# Designing a nanobody against a cyanobacterial LprI-like protein

The target is a lysozyme inhibitor LprI-like N-terminal domain-containing protein from Cyanophyceae.

Target sequence: MQLAQNPNCNNPQTQSEMNICASIAYQNADRKLNQVYRQLLPKLSAARKQKLISAQQAWIKFRDSSCEFERSAFEGGSIAPMIYSNCLAAVTEQRTKDLRRYLEDSDL

Starting nanobody, numbered sequentially along the chain: QVQLVESGGGLVQAGGSLRLSCAASGSIDRIYLMGWYRQAPGKERELVAAIFLSNGSKYYADSVKGRFTISRDNAKNTVYLQMNSLKPEDTAVYYCAAHKRGSDGPYWGQGTQVTVSS

Predicted starting complex, target first:
């Protein structure tokens, strides 16, 4: 997928642009999550770092399955990819909030 | 538990415009997507436009893209469908729909008739 520098996500003109803009929203959420995750990992003991890695791996499976569940309500419809991408973004934003709280606590 | 009240349908000549409104009330706190479906006689109900309430992202069916615009007023939990350059093929009953993530189908409005004469 080629990311356009100015796809006009305030007013996308095609279904392809609508899907690209939803994917961009997810990519931004994913980037923010990874920023927090990379800050948090080195603050943990080796044992607790491994527990967080395991939790994150389980969370990825949860994210993908949960968003497939939401997408399936629109099975066969052209909106389905947008439903999936918006779900990925929302679930990722919520996980980022949780990781950010861990990071805040680690400064105590 | 969600009530949807539609307005704005009617009879219009081809090339004309109409604006549909849909006000949501009741247990609306977990609605994440609102939109407009239409159903012409003998056809399946089809999604024509939708808006995601969290971020304002919009969806349009190919058949209405460039002619219809969905928008919302956050303060009033109301969505609008501005329909421009109307064609006889747009003749249908238009239904407002409100979707919650855990349900298979949306809450439906009563429907409003749009008739486009040539």

All structures and binding effects described here are computed, not measured.

## CDR1, CDR3 and the surface around target F74

Problem: Binder L33 rests against target F74, while binder Y32 grazes target F74 and I83. Would Y32F/L33W disrupt binding?

Solution: No, predicted binding looks undisturbed, and the starting design remains the baseline. F32 meets target N86 and C87, and W33 covers target F74, I79 and I83. However, binder R101 loses its salt bridge to target E70, perhaps cancelling the added packing.

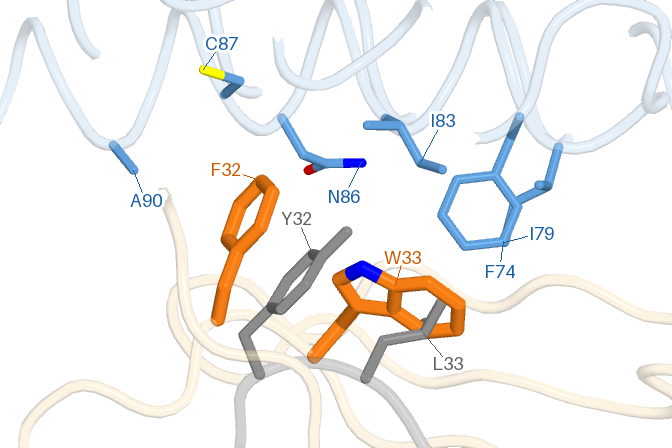
Y32F/L33W, with old side chains gray, new ones orange, and target residues including F74, I83 and N86 blue. Here and below, any dashes link polar atoms that lie close in one sampled model; the discussion ignores those that don't recur across predictions.

Problem: Binder L33 contacts target F74, and binder G102 brushes target F69. Is L33E/G102A an improvement over the baseline?

Solution: No, it is predicted to be a large step backward, with no reliable placement on the target. A charged glutamate probably suits this hydrophobic patch poorly, though G102A may contribute.

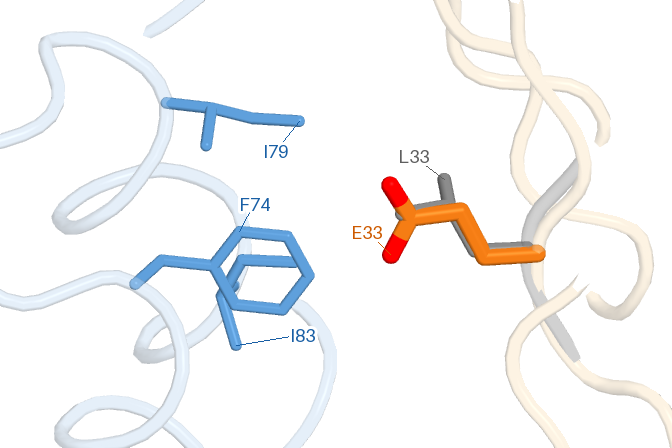
L33E overlaid on the baseline pose, beside target F74, I79 and I83.

Problem: Binder R101 forms a salt bridge with target E70, and binder S103 skims target A73. Would R101D/S103N tighten or loosen the grip?

Solution: Loosen it greatly, according to the prediction, and no convincing complex emerges. Aspartate would likely repel the glutamate that arginine attracts.

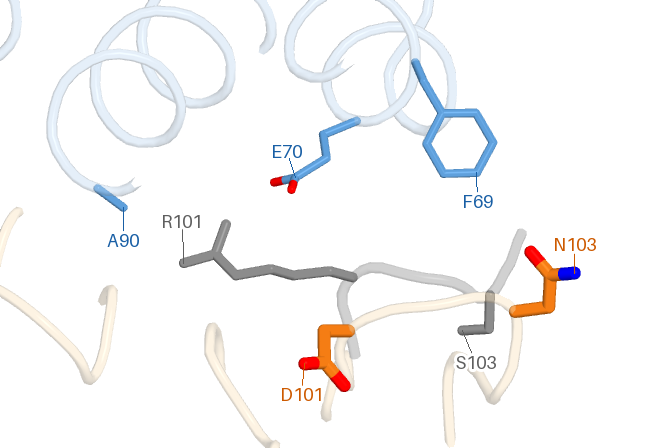
R101D/S103N overlaid on the baseline pose, near target F69, E70 and A90.

Problem: Binder Y59 hydrogen-bonds to target S78 and lies against I79 and M82. Binder Y32 grazes target F74 and I83, and binder G102 brushes target F69. Does Y32S/Y59R/G102Y retain less affinity than the baseline?

Solution: Yes, far less is predicted, and the binding geometry is uncertain. Removing two rings from hydrophobic surroundings could be responsible, as could crowding at binder position 102.

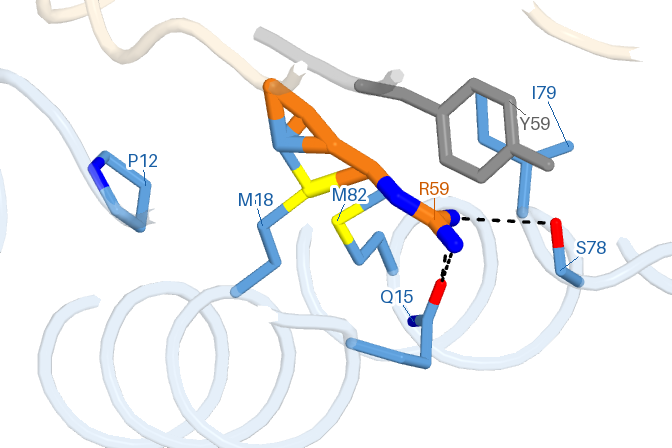
Y59R with target Q15, M18, S78, I79 and M82.

Problem: Binder I31 has no stable contact, Y32 lightly touches target F74 and I83, and binder S103 skims target A73. Would I31L/Y32F/S103A bind less well than the baseline?

Solution: No, it is expected to bind better and becomes the baseline. F32 settles against target F74 and I83, while L31 and A103 add no contacts. Binder F52 reaches target I79, binder Y59 reaches target M18, and binder R101 hydrogen-bonds to target N86. Shedding tyrosine's hydroxyl plausibly helps the ring fit, although no swap is tested alone.

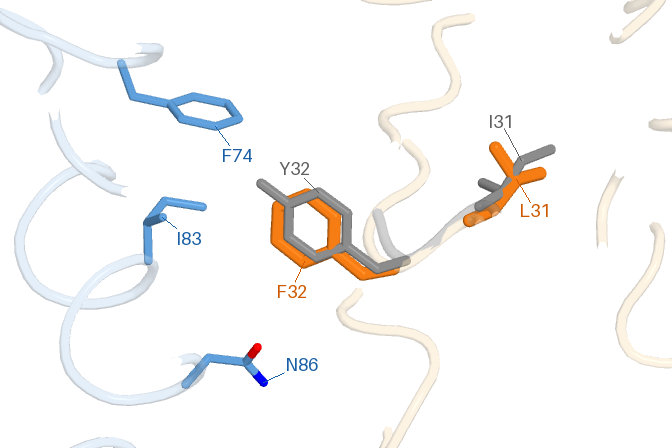
I31L/Y32F with target F74, I83 and N86.

## CDR2 and the helix around target A22

Problem: Neither binder L31 nor S57 touches the target consistently. What's the binding verdict on L31I/S57F?

Solution: Favorable: stronger predicted binding, so both swaps enter the baseline. F57 lies across target C21, A22 and A25, whose small side chains probably leave room for a ring. The restored I31 has no stable contact, making S57F the likelier cause.

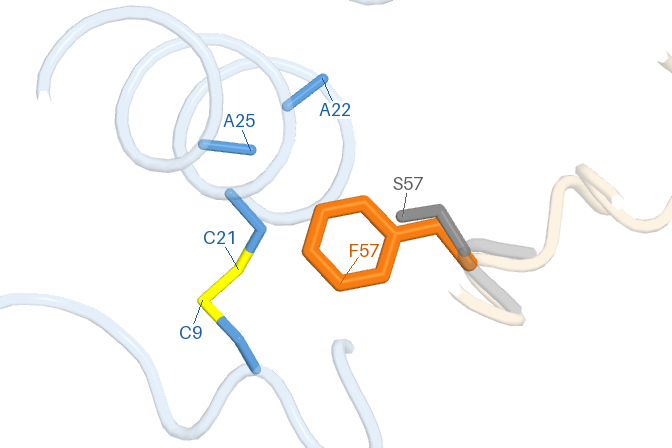
S57F with target C9, C21, A22 and A25.

## The loops facing target E70 through N86

Problem: Binder F32 sits against target F74 and I83, and binder L33 now meets target F74 and I79. Would F32W/L33P disrupt binding?

Solution: Yes, modelled binding is severely disrupted, leaving no dependable pose. Tryptophan may be too bulky here, or proline may distort the backbone.

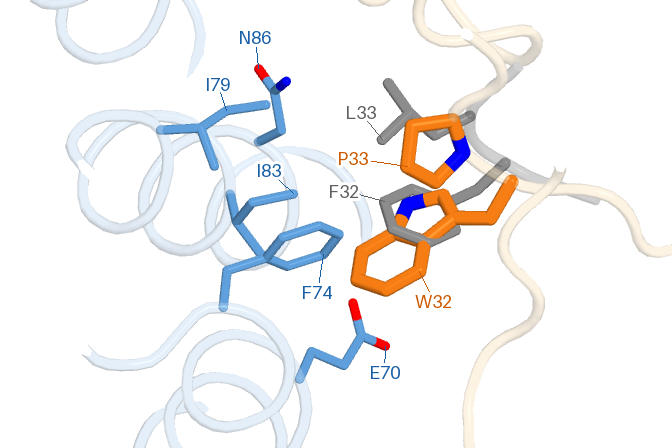
F32W/L33P with target E70, F74, I79, I83 and N86.

Problem: Binder R101 engages target E70 and N86, while binder D104 grazes target A73. Is R101H/D104T an improvement over the baseline?

Solution: No, it is a large computed step backward. H101 scarcely reaches target E70, and T104 has no stable contact. Binder F32 also lets go of target F74 and I83, and binder F57 of target A25. Histidine, shorter and mostly neutral, probably cannot replace arginine's salt bridge.

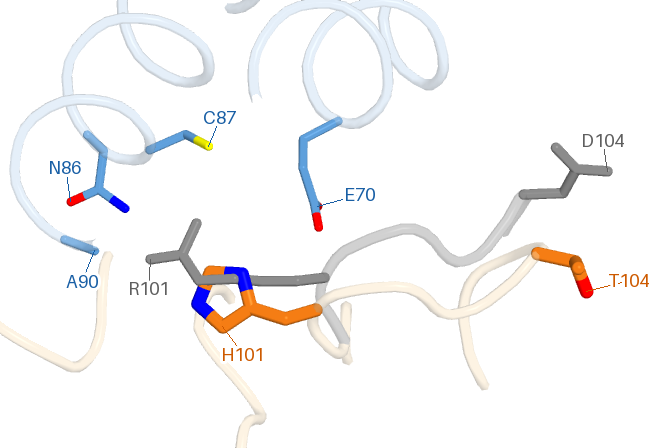
R101H/D104T with target E70, N86, C87 and A90.

Problem: Binder F52 covers target I79, M82, I83 and N86. Binder F57 covers target C21, A22 and A25, and binder R101 holds target E70 and N86. Would F52M/F57V/R101E tighten or loosen the grip?

Solution: Loosen it sharply, in a prediction that yields no trustworthy arrangement. Two rings disappear and a negative charge would face target E70, so several causes are plausible.

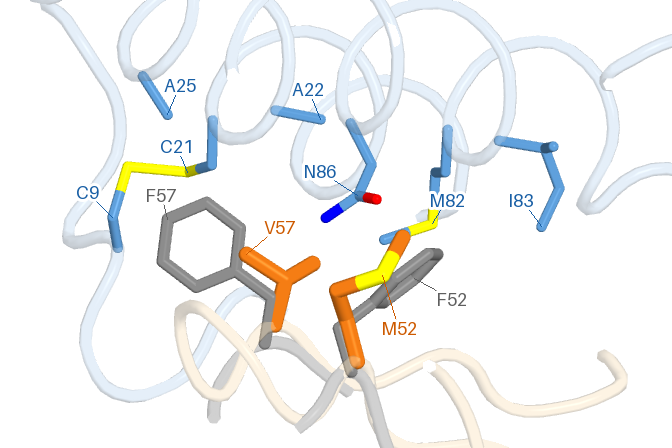
F52M/F57V overlaid on the baseline pose, with target C21, A22, A25, M82, I83 and N86.

Problem: Binder F32 contacts target F74 and I83. Binder Y59 spans target Q15, M18, S78, I79 and M82, hydrogen-bonding to S78. Does F32I/Y59F retain less affinity than the baseline?

Solution: Yes, it is predicted to retain less. F59 keeps the packing but lacks the hydroxyl for the hydrogen bond. I32 loses steady contact, and binder R101 loses its bond to target N86. Either swap could account for the decline.

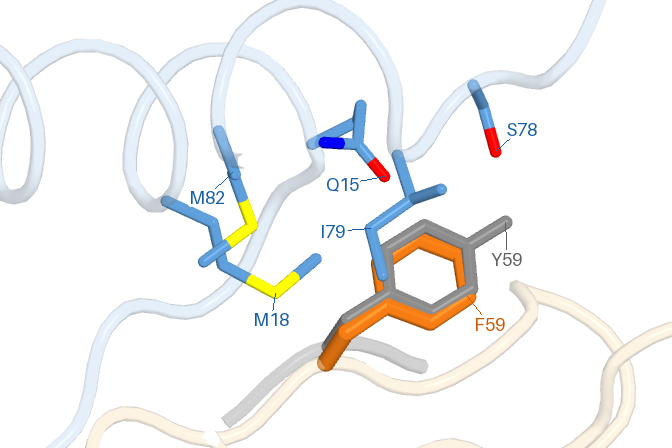
Y59F with target Q15, M18, S78, I79 and M82.

## CDR2 over target I79 and M82

Problem: Binder A50 just reaches target I79, while binder F52 rests on target I79, M82, I83 and N86. Would A50W/F52L bind less well than the baseline?

Solution: Yes, far less well, as modelled. W50 meets target M18, I79 and M82, but L52 keeps only M82. The nanobody shifts: its F57 gains target P12 and M18, its L33 and L47 leave target I79, and L33 also leaves target F74. Tryptophan's bulk may push the interface out of position.

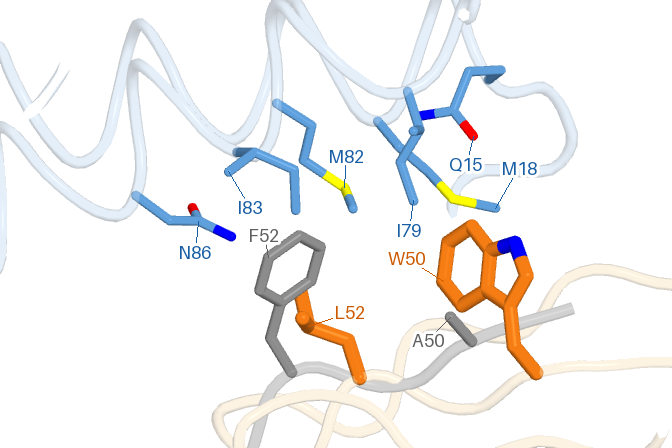
A50W/F52L with target M18, I79, M82, I83 and N86.

Problem: Binder F32 leans on target F74 and I83, and binder F52 on target I79, M82, I83 and N86. What's the binding verdict on F32Y/F52L?

Solution: Unfavorable: much weaker predicted binding. Y32 only grazes its partners, and L52 loses both target isoleucines. Binder Y59 loses target M18 and M82, and binder R101 its bond to target N86. New contacts from binder N55, K58 and K65 apparently cannot make up for the looser hydrophobic center.

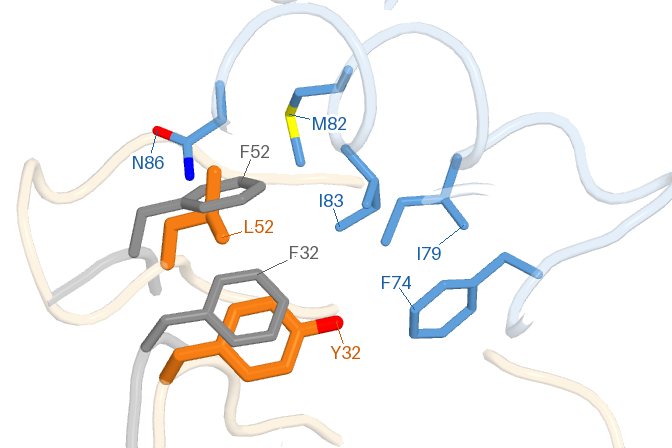
F32Y/F52L with target F74, I79, M82, I83 and N86.

Problem: Binder F52 covers that same patch, binder K58 brushes target M18 and M82, and binder K100 has no stable contact. Would F52L/K58T/K100R disrupt binding?

Solution: Yes, computed binding is badly disrupted. T58 and R100 engage no more than the lysines do, while L52 again misses target I79 and I83. Binder F57 loses target A25, and binder Y59 loses target M18 and M82. The ring at 52 may therefore help seat its neighbors, though F52L is never tested alone.

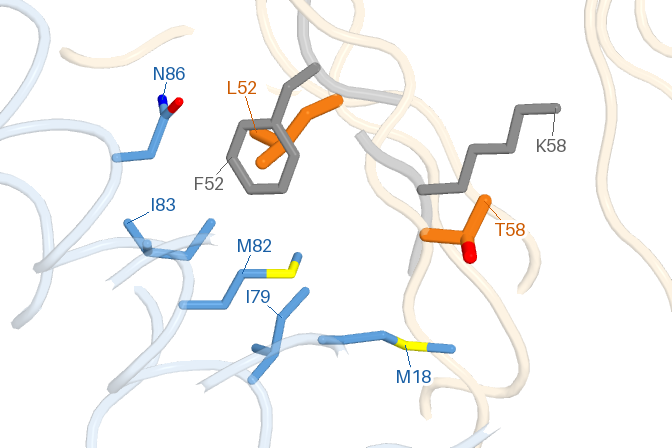
F52L/K58T with target M18, I79, M82, I83 and N86.

## Around target E70 and S78

Problem: Binder F32 touches target F74 and I83, and binder R101 bonds with target E70 and N86. Is F32M/R101Y an improvement over the baseline?

Solution: No, predicted binding takes a large step backward. M32 keeps both partners, Y101 rests on target E70, and binder G102 gains a backbone hydrogen bond to it. With so much packing preserved, arginine's missing salt bridge and hydrogen bond are the likelier explanation.

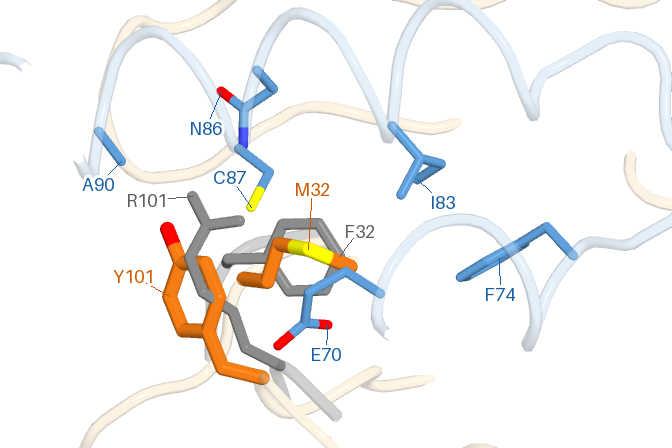
F32M/R101Y with target E70, F74, I83 and N86.

Problem: Binder F32 lies against target F74 and I83, while binder G102 skims target F69 and E70. Would F32H/G102N tighten or loosen the grip?

Solution: It is expected to loosen it greatly. H32 only brushes target E70 and I83, and N102 grazes target F69. Target N86 hydrogen-bonds to binder N55 instead of R101. Histidine may be too polar for this site, and the loop may need glycine's flexibility.

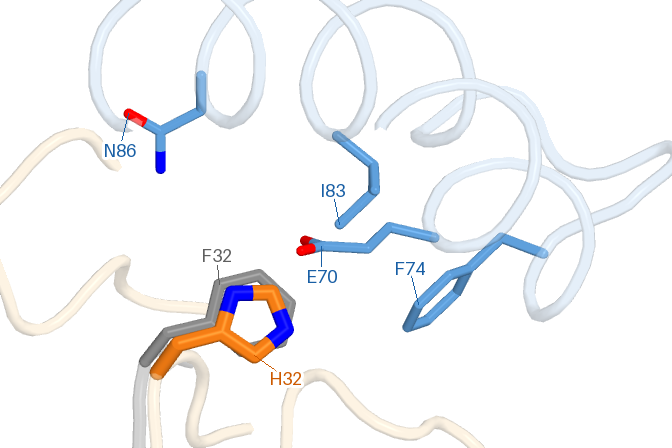
F32H with target E70, F74, I83 and N86.

Problem: Binder Y59 bonds to target S78 amid Q15, M18, I79 and M82, and binder G102 lightly touches target F69 and E70. Does Y59T/G102D retain less affinity than the baseline?

Solution: Yes, predicted affinity is far lower, and no credible binding mode appears. Threonine probably cannot cover tyrosine's footprint, and aspartate may repel target E70.

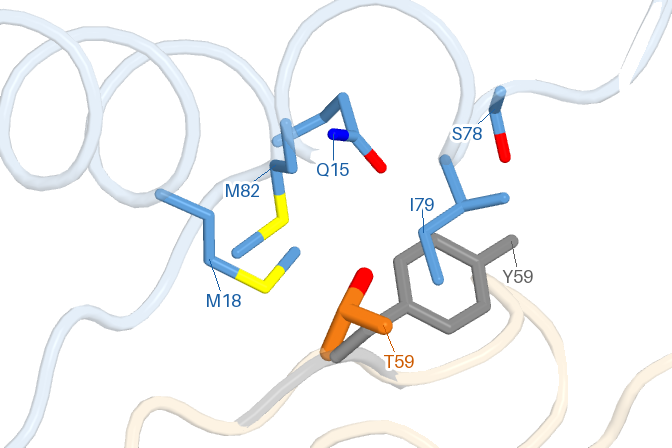
Y59T overlaid on the baseline pose, with target Q15, M18, S78, I79 and M82.

## The whole interface

The best design comes from trial 6 and carries Y32F/S57F/S103A relative to the start. It is predicted to bind far better than the starting nanobody, with a confidently modelled interface.

Final sequence: QVQLVESGGGLVQAGGSLRLSCAASGSIDRIFLMGWYRQAPGKERELVAAIFLSNGFKYYADSVKGRFTISRDNAKNTVYLQMNSLKPEDTAVYYCAAHKRGADGPYWGQGTQVTVSS

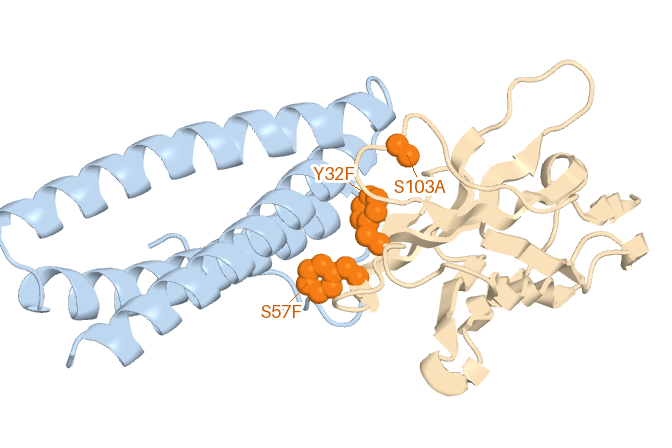
The final complex, with the target pale blue, the binder pale orange, and side chains that differ from the start as orange spheres.

The predictions favor a hydrophobic center over target F74, I79, M82 and I83, supplied by binder phenylalanines at 32 and 52 and leucine at 33. Binder L47 and H99 also contact this surface but are never varied. Around the center, they favor phenylalanine at binder position 57 against target C21, A22 and A25, tyrosine at 59 for broad packing and a hydrogen bond to target S78, and arginine at 101 for target E70 and N86.

They disfavor variants with polar side chains at binder position 32, glutamate or proline at 33, tryptophan at 50, no ring at 52 or 59, or a replacement for R101 or G102. Because every trial combines swaps, these preferences are inferences. Overall, the predictions favor adding contact at the edge while preserving the central packing and the salt bridge.